Mutations in a nanobody designed against a DUF1573 domain-containing protein

Target, a DUF1573 domain-containing protein: MKKVFFAVGLVAALAFTSCKDNASDKVKGENVEMAATRDADATVFPTMEFEEKAYDFGNIARGTAVEHVFKFKNTGKAPLVIVDATSTCGCTVPSYPKDPIQPGETGELLVKYNGSGLNAVTKIVTVKANTEKGSETVKITAFVQSAEGPAVNG

Starting nanobody (VHH): QVQLQESGGGLVQAGGSLRLSCAASGRTDSTIFEGWFRQAPGKEREFVAAVLVDIGKTYNADSVKGRFTISRDNAKNTVSLQMNSLKPEDTAVYYCAAGTSDDADEKNYKYWGQGTQVTVSS

Here is the predicted structure of the unmutated complex.
Amino acid sequence: MKKVFFAVGLVAALAFTSCKDNASDKVKGENVEMAATRDADATVFPTMEFEEKAYDFGNIARGTAVEHVFKFKNTGKAPLVIVDATSTCGCTVPSYPKDPIQPGETGELLVKYNGSGLNAVTKIVTVKANTEKGSETVKITAFVQSAEGPAVNG
Amino acid sequence: QVQLQESGGGLVQAGGSLRLSCAASGRTDSTIFEGWFRQAPGKEREFVAAVLVDIGKTYNADSVKGRFTISRDNAKNTVSLQMNSLKPEDTAVYYCAAGTSDDADEKNYKYWGQGTQVTVSS
């Protein structure tokens, strides 16, 4: 007979009480299954499919505001929710739909650039959404000409 | 830290060609733009050419368009400037530069080489 077995009454009483006292034991059964079920439901994702993920404005005069619309479609089976869109600086301002985009519907991401850089520029816009990856990116490029600033002299 | 070393400068007759190279060593950050600037005596430093590293798109100043070609060798981590049909006006110190900013404005280039002299005689 093992000494562990002689502590059975004490271990069983403690195990019985410990199973009830242990917050992880109280949580482990149904909460783990409910969490797993919740995670399984979360694996049904929308898909944000852009027509193009890069746009080139070409040559622009410094200080000239330009904008482009990136069109996308929800090709997934769940509603697409965009929670945020950000850029690397305040010189580039993204604007996105606030309402859910249903499966098969389209949306537009408006990207405004204020022309504040000089020479070659690239700006990345990150769209945070409920897709499997959690985010998508688009890029703009331009060449900002120094000789044609807002002043009339050049 | 990225360290840049130019090579390939020298004296050449008008109409000739030179190829500048810029070797990058050290590192931690990915560069976004790599390029060349030049400064002639008594003038401000000016943009010559740049490459957007991730997609290979290149840019040239109007004054060198059609004559200078920037290229990047990713395996050697070098950027080069092929200069053809050289003119006396191309005489300058040429600087290699690299930036981690999404903007190739001269102020946003973080790393600079020491410069290499190019002299074009008439």

The site centred on target residues G117 to K123, a loop running into a strand. Further strand residues, including D56, K139 and F143, and the loop residue T88 completed it. The nanobody's CDR3 lay along the central stretch, with CDR1, CDR2 and framework residue F47 also making contact. Numbering is sequential along each chain and follows no antibody scheme.

All structures and binding outcomes were computed, not measured. Each variant was made from, and compared with, the best design so far, called the incumbent. Mutations always refer to the nanobody.

Variant 1. The change was T100E+D105A, and the predicted hold on the target was tighter. In CDR3, D105 had rested against target L118; alanine kept that contact and added a backbone hydrogen bond to the same residue. A small nonpolar group plausibly suited the leucine better than a carboxylate did. Position 100 made no steady contact before or after, but its contribution could not be separated. Both mutations were carried forward.

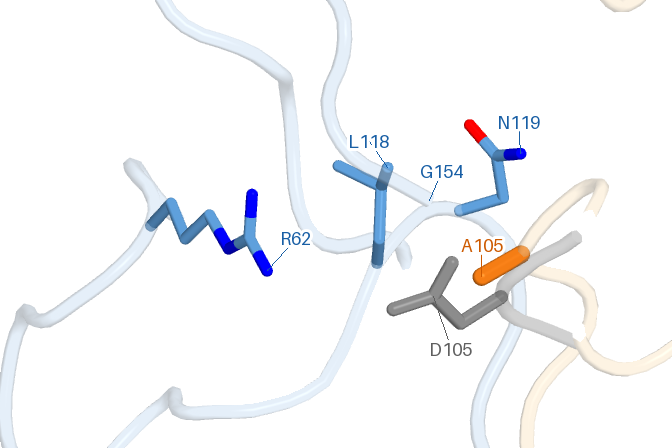
D105A near target L118 and N119, with the old side chain in gray, the new one in orange and target residues in blue. Here and below, any dashes link polar atoms that lie close in one sampled model; the text goes by what most predictions agree on, which may be fewer bonds.

Variant 2. In the presence of D103V, predicted binding appeared enhanced. Both residues lay against target V121, but valine offered a hydrophobic partner and probably avoided the cost of partly burying a charge. Although nanobody F47 lost its contact with target N119, this variant became the incumbent.

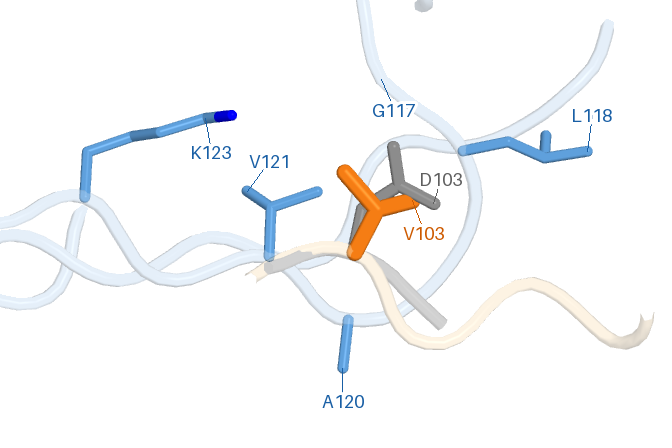
D103V with target G117, L118, A120, V121 and K123.

Variant 3. The D54S+E100R variant was expected to bind far more weakly than the incumbent. No reliable complex could be modelled. In CDR2, D54 had formed a salt bridge with target K139, which serine could not reproduce, while the charge reversal at 100 fell on a residue without steady target contact. This pair alone could not apportion the loss, and it was discarded.

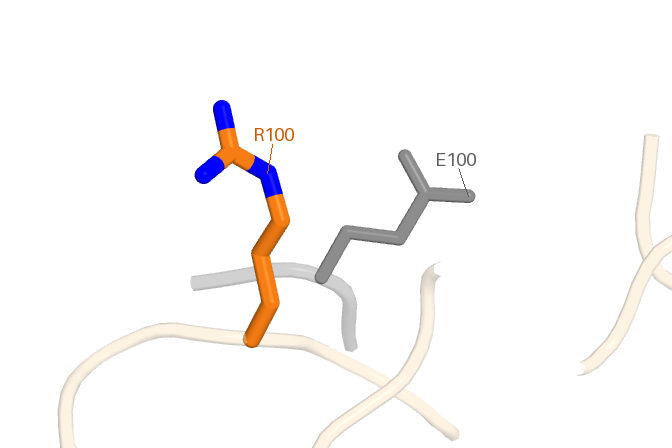
E100R, laid onto the earlier design's pose, with no target residue close enough to be drawn.

Variant 4. With D54S alone, modelled engagement of the target waned sharply. The binding mode again became uncertain, so this mutation sufficed to account for the previous result, leaving the effect of E100R unknown. The charge pairing with target K139 seemed important, and D54 stayed.

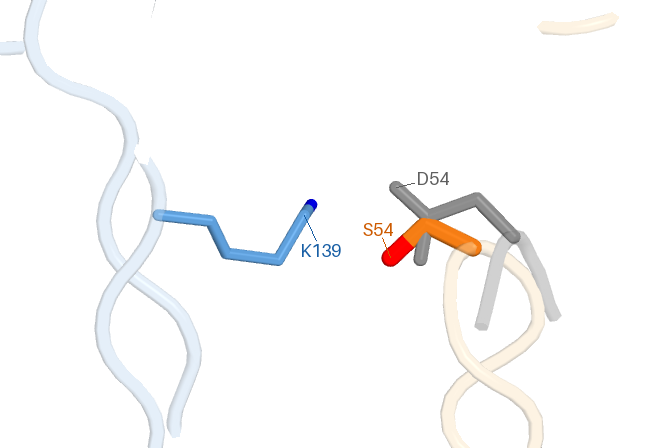
D54S beside target K139, laid onto the earlier design's pose.

Variant 5. In predicted binding, the K57Y variant was severely impaired. This CDR2 lysine had lain against target D56 and formed a salt bridge with it. Tyrosine replaced a flexible cation with a bulky neutral ring, and no dependable placement on the target emerged. Lost charge pairing was a likely cause, though poor fit may have contributed. K57 was retained.

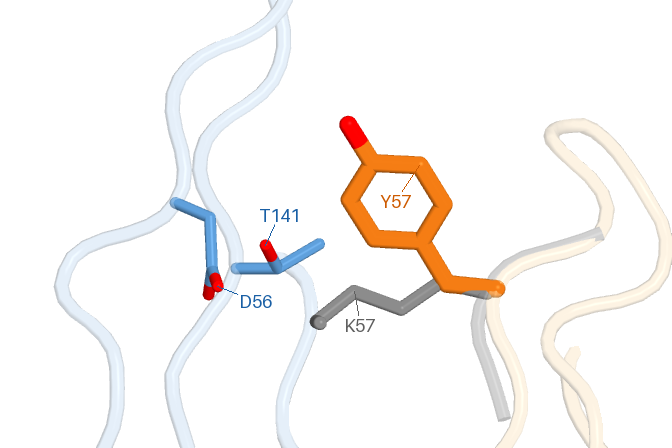
K57Y near target D56 and T141, laid onto the earlier design's pose.

Variant 6. The change was D102S, and the computed hold on the target was far looser. In CDR3, D102 had hydrogen-bonded to target T88, paired its backbone with T122, and packed against T122 and K123, forming a salt bridge with the lysine. Serine, shorter and uncharged, presumably supplied too little of this network, and the complex could not be modelled with confidence. Aspartate remained.

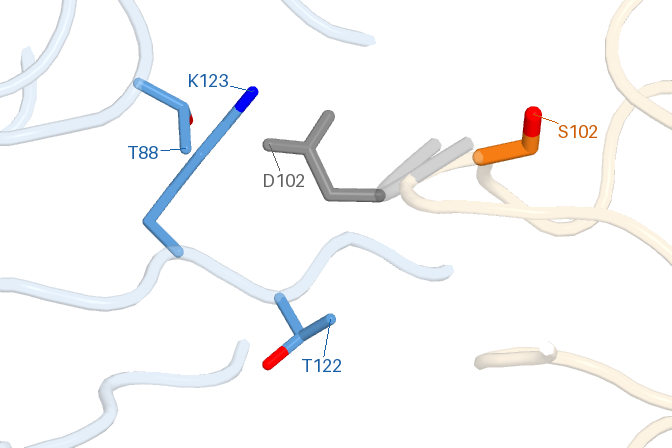
D102S near target T88, T122 and K123, laid onto the earlier design's pose.

Variant 7. In the presence of Y59F+V103H, predicted binding appeared greatly diminished. Y59 of CDR2 had packed against target A120 and F143, and V103 against V121. The pair removed a hydroxyl from the first patch and brought a larger, polar ring to the second. No convincing pose remained to show which mattered more, and neither mutation was kept.

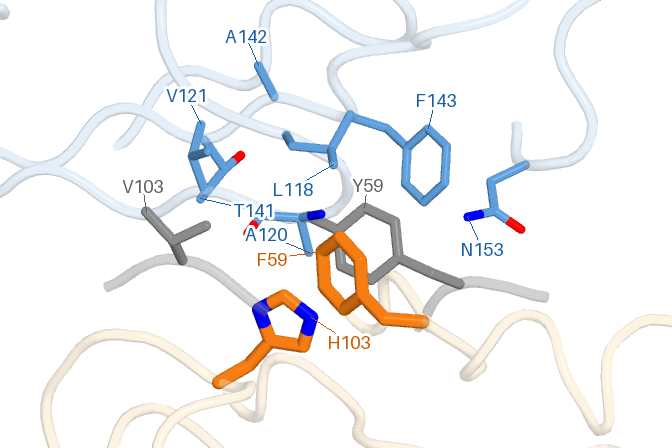
Y59F+V103H among target residues including A120, V121 and F143.

Variant 8. The F33M+A105S variant was expected to bind much more weakly than the incumbent. The CDR1 ring of F33 had covered target A120, V121 and T122, while A105 touched L118. Methionine gave up the flat, rigid surface, and serine added polarity beside a leucine. Either could have explained why no reliable arrangement was found, and both were dropped.

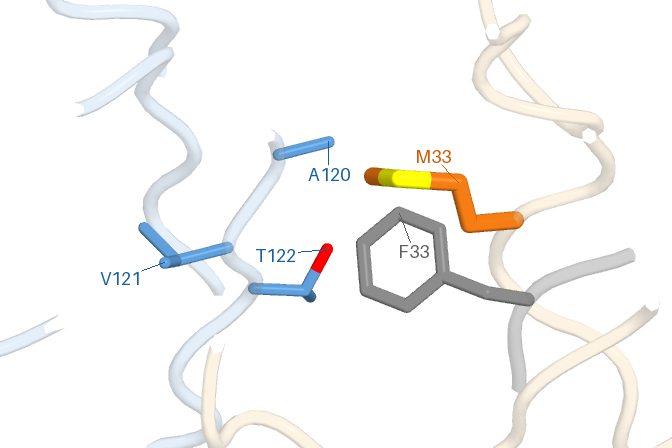
F33M with target A120, V121 and T122.

Variant 9. With G99T, modelled engagement of the target intensified. Neither residue at this CDR3 position made steady contact with the target, so contacts did not explain the gain. Replacing flexible glycine with a β-branched residue may have steadied the loop. The variant became the incumbent.

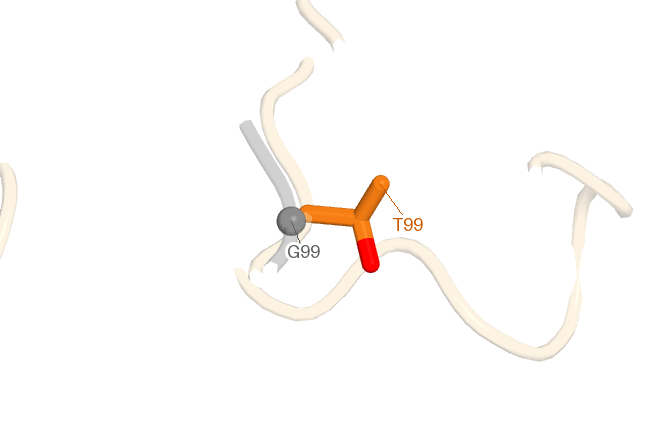
G99T, with no target residue near enough to be drawn.

Variant 10. In predicted binding, the E34N+Y109F variant was improved. Neither position, in CDR1 and CDR3 respectively, touched the target steadily before or after. Elsewhere, nanobody F47 regained its contact with target N119 and the backbone of A104 gained a hydrogen bond to that residue, while I55 lost contact with target K139. This suggested a subtle reseating, attributable to neither mutation individually. Both were carried forward.

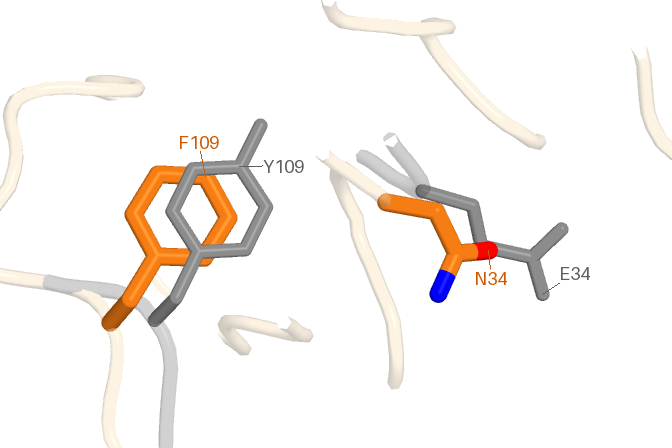
E34N+Y109F, with no target residue within drawing range.

Variant 11. The change was V103K, and the predicted hold on the target was much looser. Valine had been lying against target G117 and V121. Lysine kept only the V121 contact and placed a positive charge near target K123, so repulsion was a likely cause. A restored backbone hydrogen bond between A105 and target L118 did not compensate, and valine stayed.

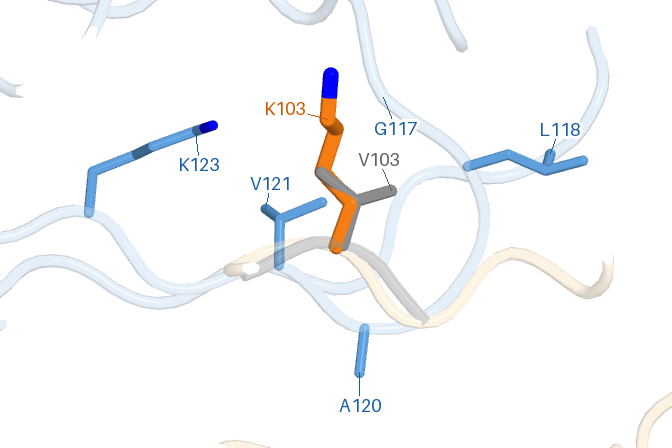
V103K with target G117, V121, K123 and their neighbours.

Variant 12. In the presence of E106Q, predicted binding appeared essentially unaffected. Glutamate and glutamine alike only grazed target N119, suggesting that charge at this peripheral CDR3 position mattered little. The incumbent stood.

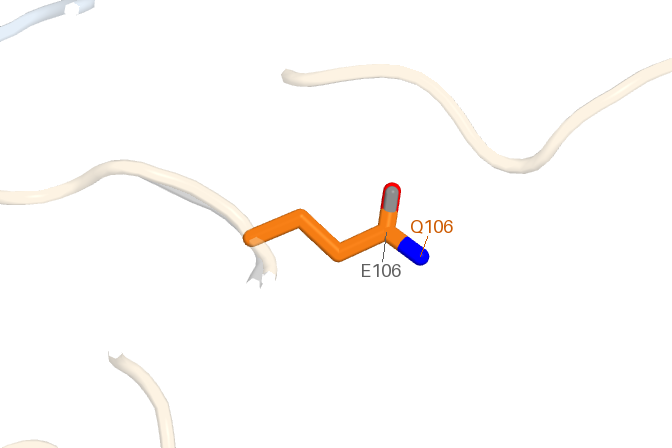
E106Q, with no target residue close enough to appear.

Variant 13. The F33S variant was expected to bind far more weakly than the incumbent. Serine was too small to replace the ring's packing across target A120 to T122, and no trustworthy complex was obtained. This isolated mutation indicated a need for hydrophobic bulk, and the earlier methionine variant was compatible with a preference for the ring itself. F33 was kept.

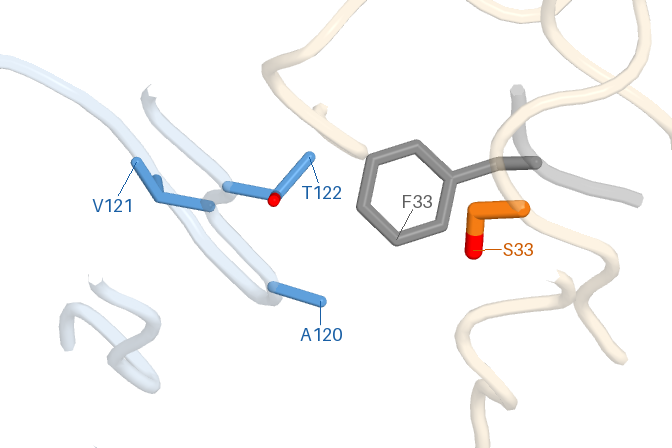
F33S facing target A120, V121 and T122.

Variant 14. With D102H+E106S, modelled engagement of the target waned. Histidine preserved the backbone hydrogen bond to target T122 and packed against T88 and T122, but lost the salt bridge and packing with K123. S106 gave up the marginal contact with N119. The lost charge pair was the likelier cause, although it was not isolated. Histidine's packing may explain why a pose survived here but not with D102S. The pair was rejected.

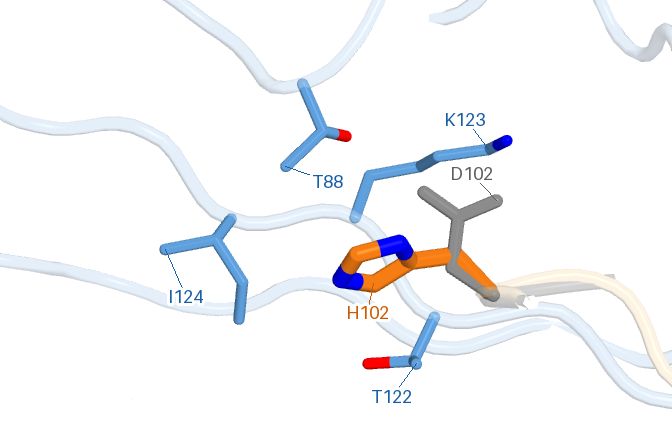
D102H with target T88, T122, K123 and I124.

Variant 15. In predicted binding, the D54E+A104V variant was greatly impaired. Glutamate retained the salt bridge to target K139. Valine kept the backbone hydrogen bonds to N119 and A120 and the packing against A120, and added packing against N119. The contacts therefore did not explain the decline; strain from either larger side chain was possible. Neither mutation was adopted.

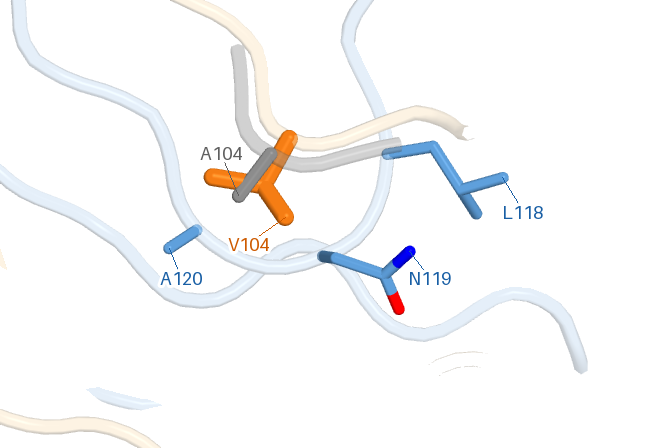
A104V beside target L118, N119 and A120.

The best design was variant 10, carrying E34N+G99T+T100E+D103V+D105A+Y109F. It had a confidently modelled interface and was predicted to bind far better than the starting nanobody.

Final nanobody: QVQLQESGGGLVQAGGSLRLSCAASGRTDSTIFNGWFRQAPGKEREFVAAVLVDIGKTYNADSVKGRFTISRDNAKNTVSLQMNSLKPEDTAVYYCAATESDVAAEKNFKYWGQGTQVTVSS

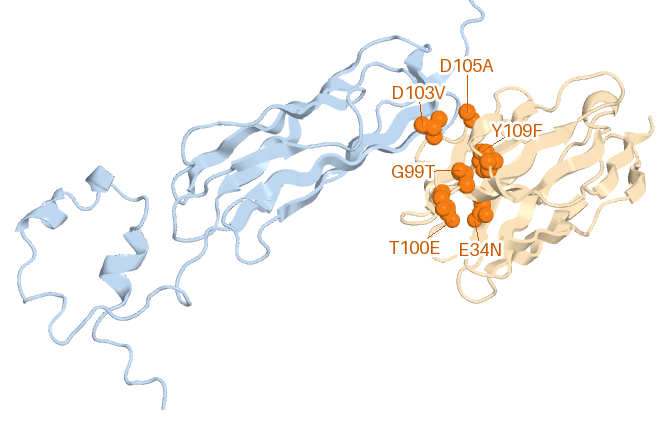
The whole final complex, with the target in pale blue, the nanobody in pale orange and side chains that differ from the start as orange spheres.

For this target, the predictions favored a nonpolar centre flanked by complementary charges. Nanobody D54, K57 and D102 paired with target K139, D56 and K123, respectively. F33 supplied an aromatic face over target A120 to T122, and V103 a compact hydrophobic partner for G117 and V121. The CDR3 backbone at 102 and 104 hydrogen-bonded to target T122, A120 and N119. The favored design also had Y59 against target F143 and alanines at 104 and 105 against A120 and L118, although these positions were varied only in pairs. Away from direct contact, threonine was preferred to glycine at 99.

The predictions argued against neutralizing any of the salt bridges, replacing F33 with a small polar residue, placing a cation at 103 near target K123, or enlarging residues 54 and 104 together.